Editing a minibinder against a DUF2190 family protein

The starting design was a 72-residue minibinder that rested its first and third helices against strands and neighbouring loops of a DUF2190 family protein from Oecophyllibacter saccharovorans. All structures and effects on binding described here were computed, and none was measured.

Target: MAVTPLSLQPGLALQQGLQTVFTAPGGTTVVTSGVAANSADSITTLSVSVTRAGGQAVFLIPARQVATMGTDLLPELSGLVLNKGDVLSAGGAGLQLVLNGYSLS

Starting design: SNNSFASLSPEAQDLIFAVIDEALQKGLSDKEAADLFFQRMREKGFSDDTIRRAKRFFKEFLRALKEAYDNQ

Folding the sequences together gives this model.
């Protein structure tokens, strides 16, 4: 079995509404860390949800403010297991998002 | 922060997942997997403090993966 560190989302400027930021490929993915950084000069609200294949979206972070020049380390995402077709979505106008994990295939 | 997985060195992160992979492949019990993890961390020369911090993530991630696989 191959175990590989994986850049799940290497970098994305988020919009206000939820948008897909990662769709899990085959095998198994574990989210291990991430950053949502606010380089804007105003407070931005972060939202993150997961949608299992064939299921409904579930909020992991319904709404959390990120201060100007602040960062959020997304502790809720650590250890999240994703199977093929599971989708992470995030929103927050002006935030930059990075996600990391491991792939087990 | 020191409490995040990202604060562990890349070598510790890789070792956590390498041992998780072995434990899943061999069907190790939670105790067997934890003993193997401790042994491998000590063999690589990690400090007791680093092993203690890494153990929490090892146990958490192993249980999450076992549950995910058992539900398939």
């Amino acid at each position: 079995m191959a175990v590989t560190p994986l850049s799940l989302q290497p970098g994305l400027a988020l919009q206000q509404g939820l948008q897909t930021v990662f769709t899990a490929p085959g095998g198994t993915t574990v989210v291990t860390s991430g950053v949502a950084a606010n380089s804007a000069d105003s407070i931005t609200t972060l939202s993150v949800s997961v949608t299992r294949a064939g299921g409904q979206a579930v909020f992991l972070i319904p709404a959390r403010q990120v201060a100007t020049m602040g960062t959020d380390l997304l502790p809720e995402l650590s250890g999240l297991v994703l199977n093929k077709g599971d989708v992470l979505s995030a929103g927050g106008a002006g935030l930059q998002l990075v996600l990391n994990g491991y792939s087990l295939s | 922060s020191n409490n995040s997985f990202a604060s562990l060195s890349p070598e510790a992160q890789d070792l956590i997942f390498a041992v998780i992979d072995e434990a899943l492949q061999k069907g190790l019990s939670d105790k067997e997997a934890a003993d193997l993890f401790f042994q491998r961390m000590r063999e690589k020369g990690f400090s007791d403090d680093t092993i203690r911090r890494a153990k929490r993530f090892f146990k958490e991630f192993l249980r999450a993966l076992k549950e995910a696989y058992d539900n398939q």

From binder helix 1, F17 lay against target V3, V30, T32, Y102 and L104, D14 hydrogen-bonded to Y102, and D21 and Q25 met the target's N-terminus. From helix 3, F61, L65, A68 and Y69 covered target G79, V30, V81 and T28. Each new design was built on, and compared with, the best so far, called the parent sequence.

The first edit, Q13K, sharply lowered predicted binding. Binder Q13, in helix 1, had only grazed target Y102, yet with lysine there no reliable complex emerged. So faint a contact did not explain the loss.

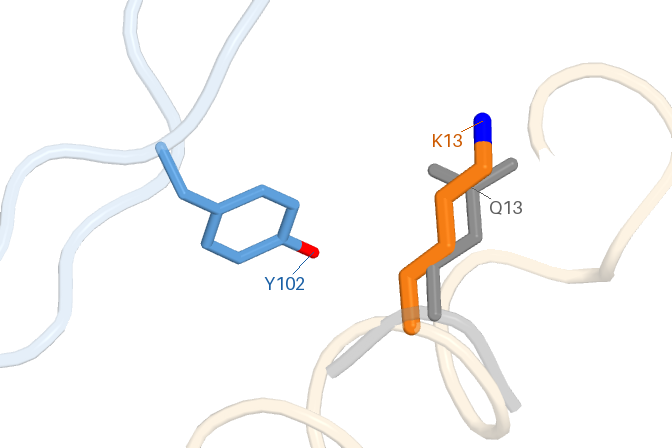
Q13K overlaid on the parent pose near target Y102, with the old side chain gray, the new one orange and target residues blue. These views use one predicted model apiece and draw its polar contacts as dashes; the description keeps to bonds found in a majority of the models.

With D14N/Q25R, recognition of the target was expected to deteriorate greatly. Binder D14 had hydrogen-bonded to target Y102, and Q25 had rested on target M1. Asparagine removed a charge and arginine added one, and either could have left the binder without a clear placement.

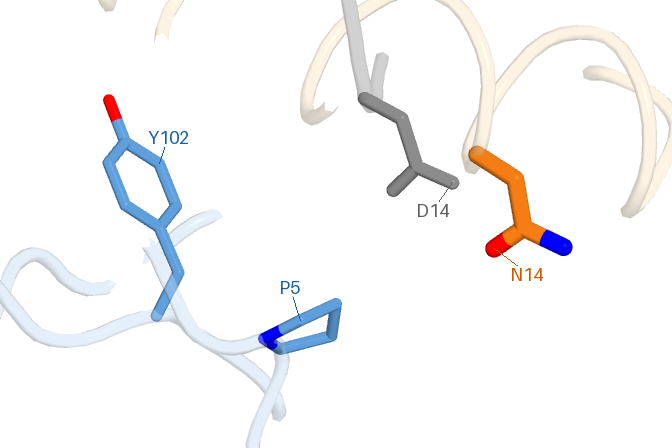
D14N beside target P5 and Y102.

Applied to helix 1, D21E/L24K was predicted to be highly detrimental. Binder D21 had lain against target M1 and V3, while L24 brushed L104. A longer acid or a new charge may have suited this nonpolar edge poorly, but there was no dependable pose to inspect.

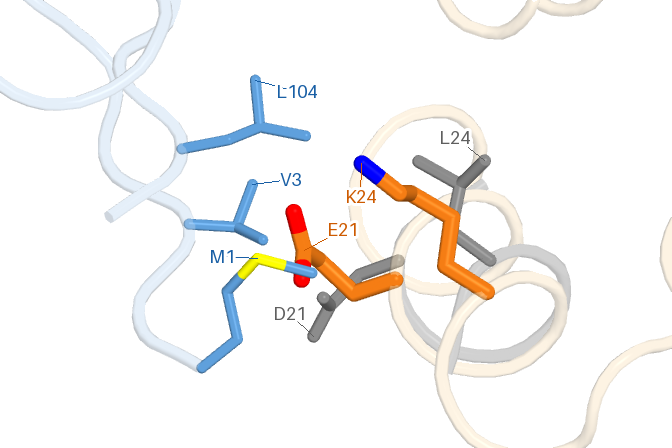
D21E/L24K overlaid on the parent pose near target M1, V3 and L104.

Against the parent sequence, A64K/E67A likely won on binding. In helix 3, A64 had hardly reached target G79 and V81, whereas lysine packed on G79 and hydrogen-bonded to the S78 backbone. That reach plausibly helped, although E67A, which had no lasting target contact before or after, may have contributed. Both edits were carried forward.

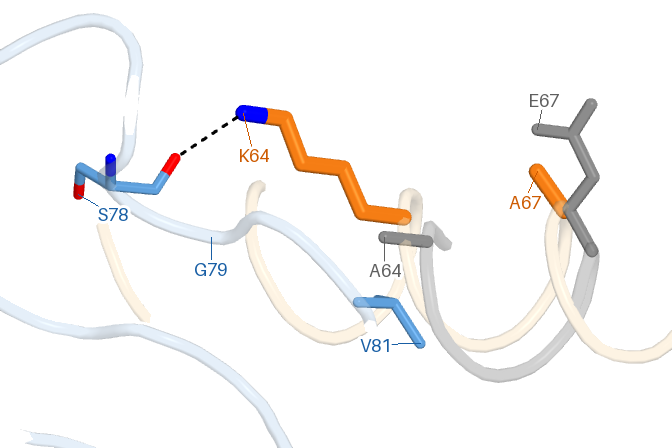
A64K/E67A with target S78, G79 and V81.

When this new parent sequence underwent Q13K, its complex was predicted to form far less readily. Binder Q13 had by now settled against target Y102, and lysine again left the pose uncertain. The repeat suggested that a positive charge was unwelcome there.

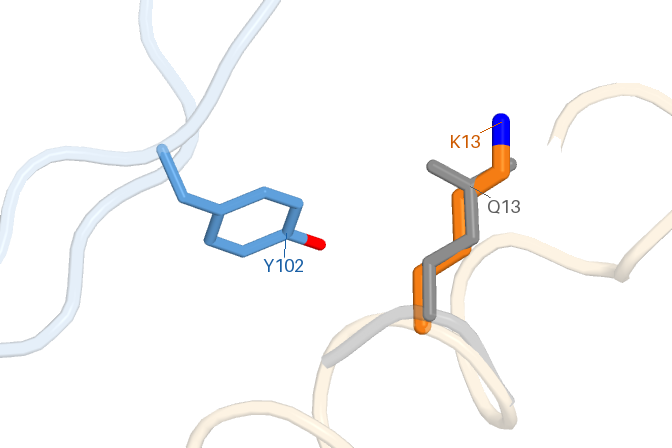
Q13K overlaid on the parent pose beside target Y102.

For the mutant F17L/A68S, modelled binding was greatly diminished, with no credible complex. Leucine offered less surface than the F17 ring to the target patch around V3, V30 and Y102, and serine put a hydroxyl where A68 had touched target V81. The two effects could not be separated.

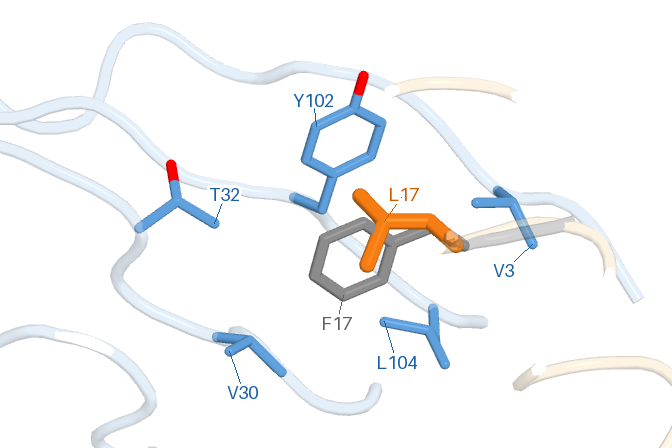
F17L overlaid on the parent pose among target V3, V30, T32, Y102 and L104.

Here L65F raised predicted binding. Leucine, in helix 3, had packed on target V30 and V81; phenylalanine kept V30 and reached V3, T28, S103 and L104, probably covering the largely nonpolar strands more fully. The pose shifted too. In the binder's opening loop, F5 moved from target Y102 to S78 and G79, and A6 gained a backbone hydrogen bond to S78. Binder Q13 left Y102, and D14 lost its backbone bond to it. L65F joined the parent sequence.

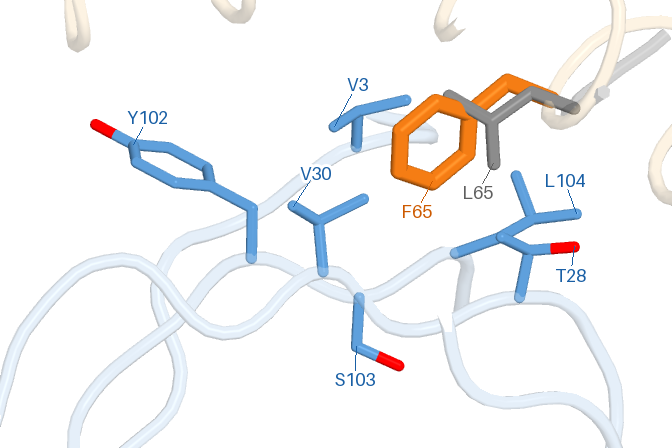
L65F, with the old binder laid onto the new pose, among target V3, T28, V30, Y102, S103 and L104.

With L24E, recognition was expected to deteriorate severely. Binder L24 had only skimmed target A2, V3 and L104, but glutamate gave no trustworthy pose. These nonpolar neighbours presumably offered a charge little compensation.

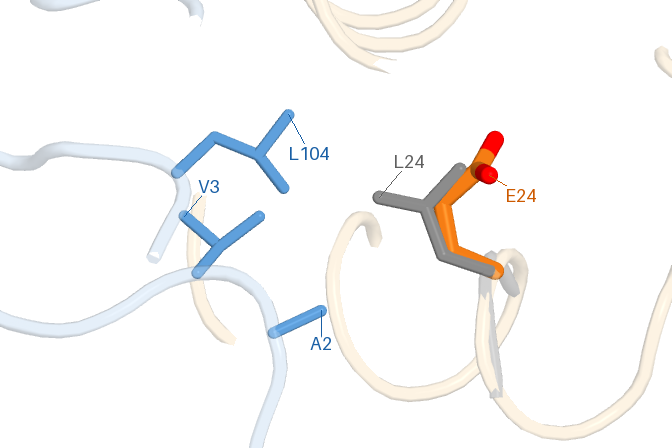
L24E overlaid on the parent pose near target A2, V3 and L104.

Applied to helix 3, K64A/A68D was predicted to be beneficial. Binder K64 had by then lost its bond to target S78 and lay on V81; alanine only brushed T28 and V81. Binder A68 had touched target G27, whereas aspartate hydrogen-bonded to the backbone and side chain of T28 and packed on T28 and L104. Binder Q25 also gained a bond to the target's M1 backbone, while D21 lost one to A2. The fit of a short carboxylate to the T28 loop was the likeliest benefit, though the edits came together. Both were kept.

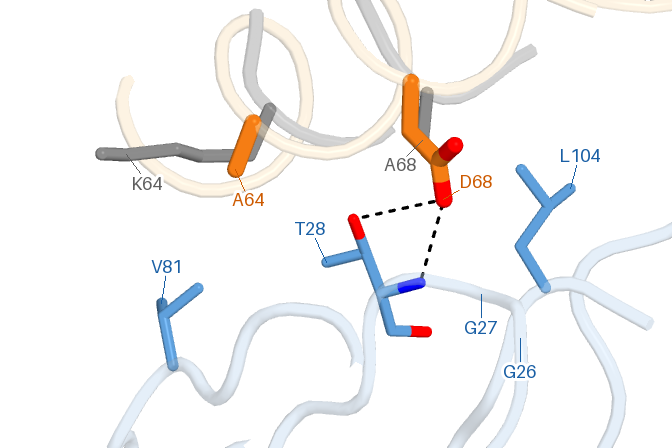
K64A/A68D with target G26, G27, T28, V81 and L104.

Against this parent sequence, D68H likely lost on binding. Histidine still hydrogen-bonded to target T28 and reached N83, but gave up the bond to the T28 backbone and the packing on T28 and L104. A new backbone bond from binder A64 to T28 evidently did not compensate, suggesting that the compact acid fitted the loop better.

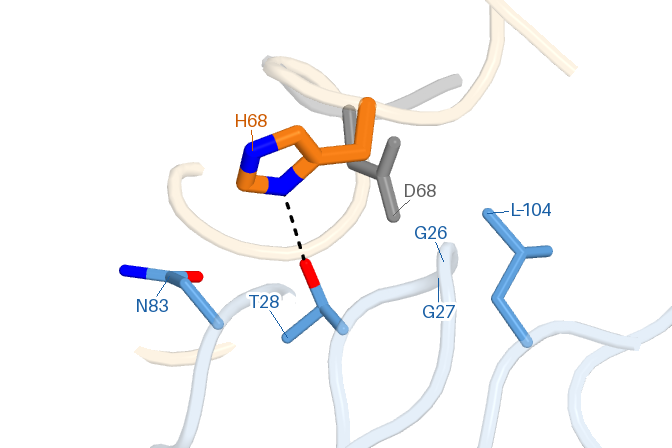
D68H with target G26, G27, T28, N83 and L104.

When the binder underwent D14N/F65R, the complex was predicted to form much less readily, and no pose was convincing. Arginine put a charge where F65 had covered target V3, V30 and L104, a probable mismatch. Altering D14, the partner of target Y102, may have added to the cost.

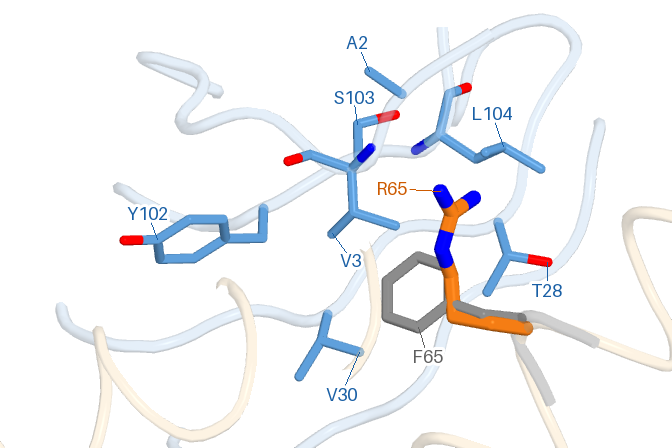
F65R overlaid on the parent pose among target A2, V3, T28, V30, Y102, S103 and L104.

For the mutant F61L/Q72W, computed binding was strongly diminished. Binder F61 had spanned target V30, G79 and V81, and the terminal Q72 had touched M1. Either the smaller leucine or the bulky tryptophan could explain why the binder found no settled position.

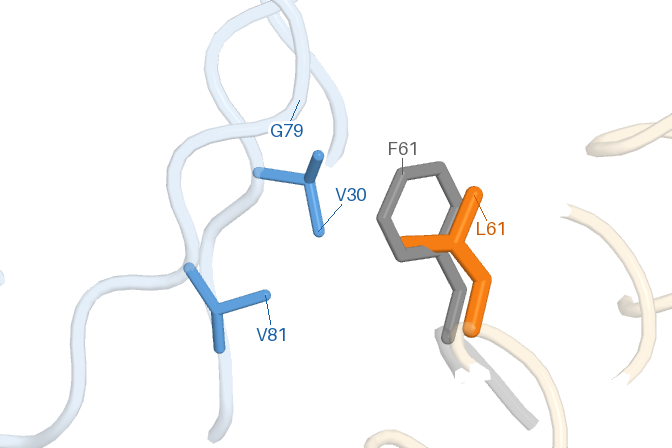
F61L beside target V30, G79 and V81.

Here F17A/A64Y lowered predicted binding steeply, leaving no reliable complex. Alanine removed the ring that had lain on target V3, V30, T32 and Y102, while tyrosine added bulk near target T28 and V81. The missing ring seemed the likelier cause, although F17 was never edited alone.

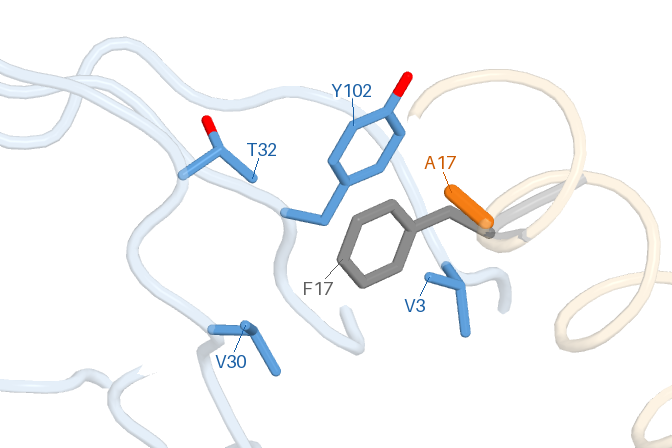
F17A overlaid on the parent pose among target V3, V30, T32 and Y102.

With A6E/L24F, recognition was expected to deteriorate. Binder E6 kept the backbone bond to target S78 and added contact with P75. Binder F24 packed on target V3 and L104, where leucine had only grazed V3, and D68 gained target G27. These added contacts did not explain the decline.

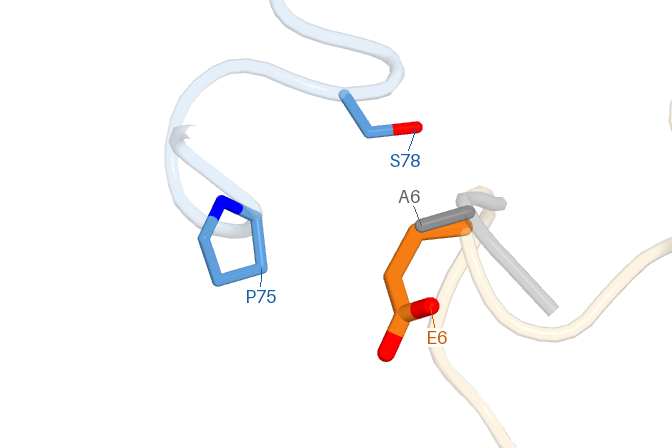
A6E beside target P75 and S78.

Applied to helix 3, F61L/Y69Q was predicted to be very detrimental. Leucine kept target V30 but lost G79 and V81. Glutamine scarcely met target L104, whereas tyrosine had packed on both M1 and L104. Binder F5 also lost target T32. Giving up both rings apparently left too much of the surface uncovered.

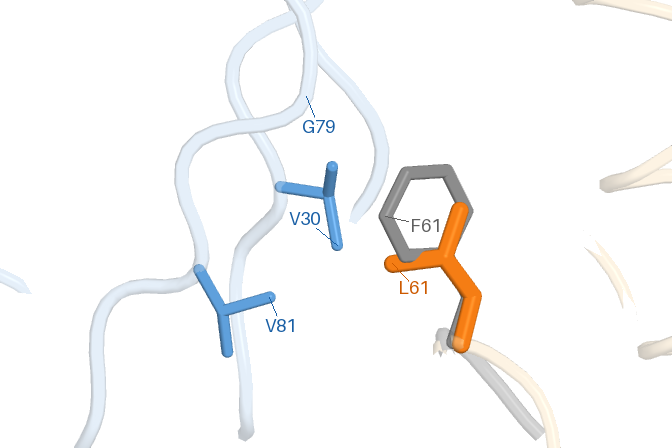
F61L with target V30, G79 and V81.

Against the parent sequence, Q25H/D68P likely lost on binding by a wide margin, with no dependable pose. Binder Q25 had hydrogen-bonded to the target's M1 backbone, and D68 to T28. Proline could not supply the carboxylate's bonds and may have distorted helix 3, while histidine's share was unknown.

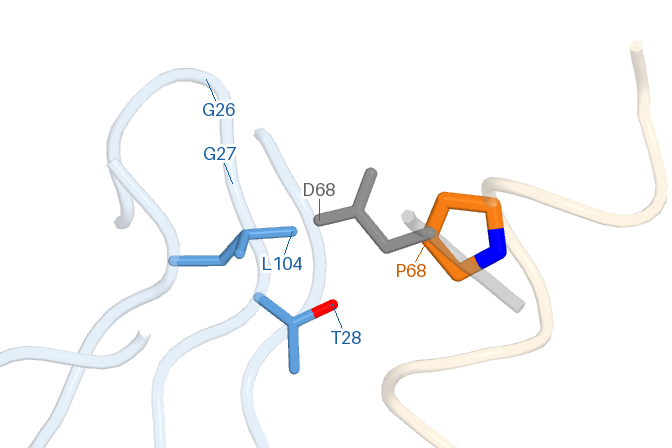
D68P overlaid on the parent pose near target G26, G27, T28 and L104.

The best design overall was therefore the one produced by K64A/A68D. It differed from the start by L65F/E67A/A68D, position 64 having returned to alanine, and was predicted to bind far better, with a confidently modelled interface.

Final design: SNNSFASLSPEAQDLIFAVIDEALQKGLSDKEAADLFFQRMREKGFSDDTIRRAKRFFKEFLRAFKADYDNQ

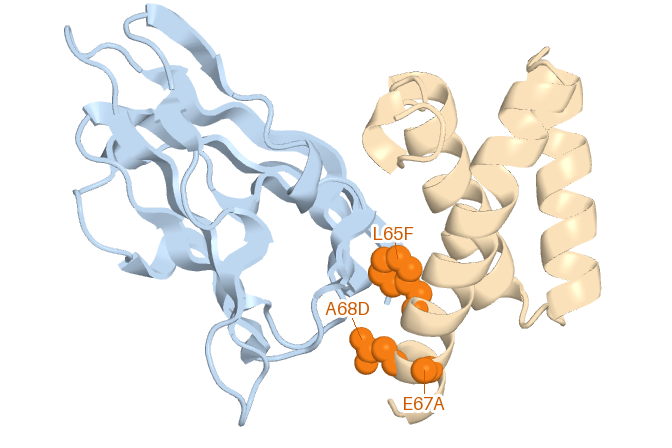
The final complex, with the target pale blue, the binder pale orange and side chains that differ from the start as orange spheres.

Taken together, the predictions favored aromatic side chains over the target's largely nonpolar strands: binder F17 on V3, V30, T32 and Y102, F61 on V30, G79 and V81, F65 between V3, V30 and L104, and Y69 on M1 and L104. Of these, only the preference at position 65 was isolated by a single edit. Around the rim they favored hydrogen-bonding partners, with binder D68 at target T28, D14 at Y102, and D21 and Q25 at the backbone of V3 and M1. Binder F5 and the A6 backbone held the edge by target S78.

The predictions disfavored lysine at binder position 13, glutamate at 24 and histidine at 68, each tested alone. With less certainty, because the edits were paired, they also argued against shrinking the aromatic residues, replacing D14 with asparagine, or placing arginine at 65 or proline at 68.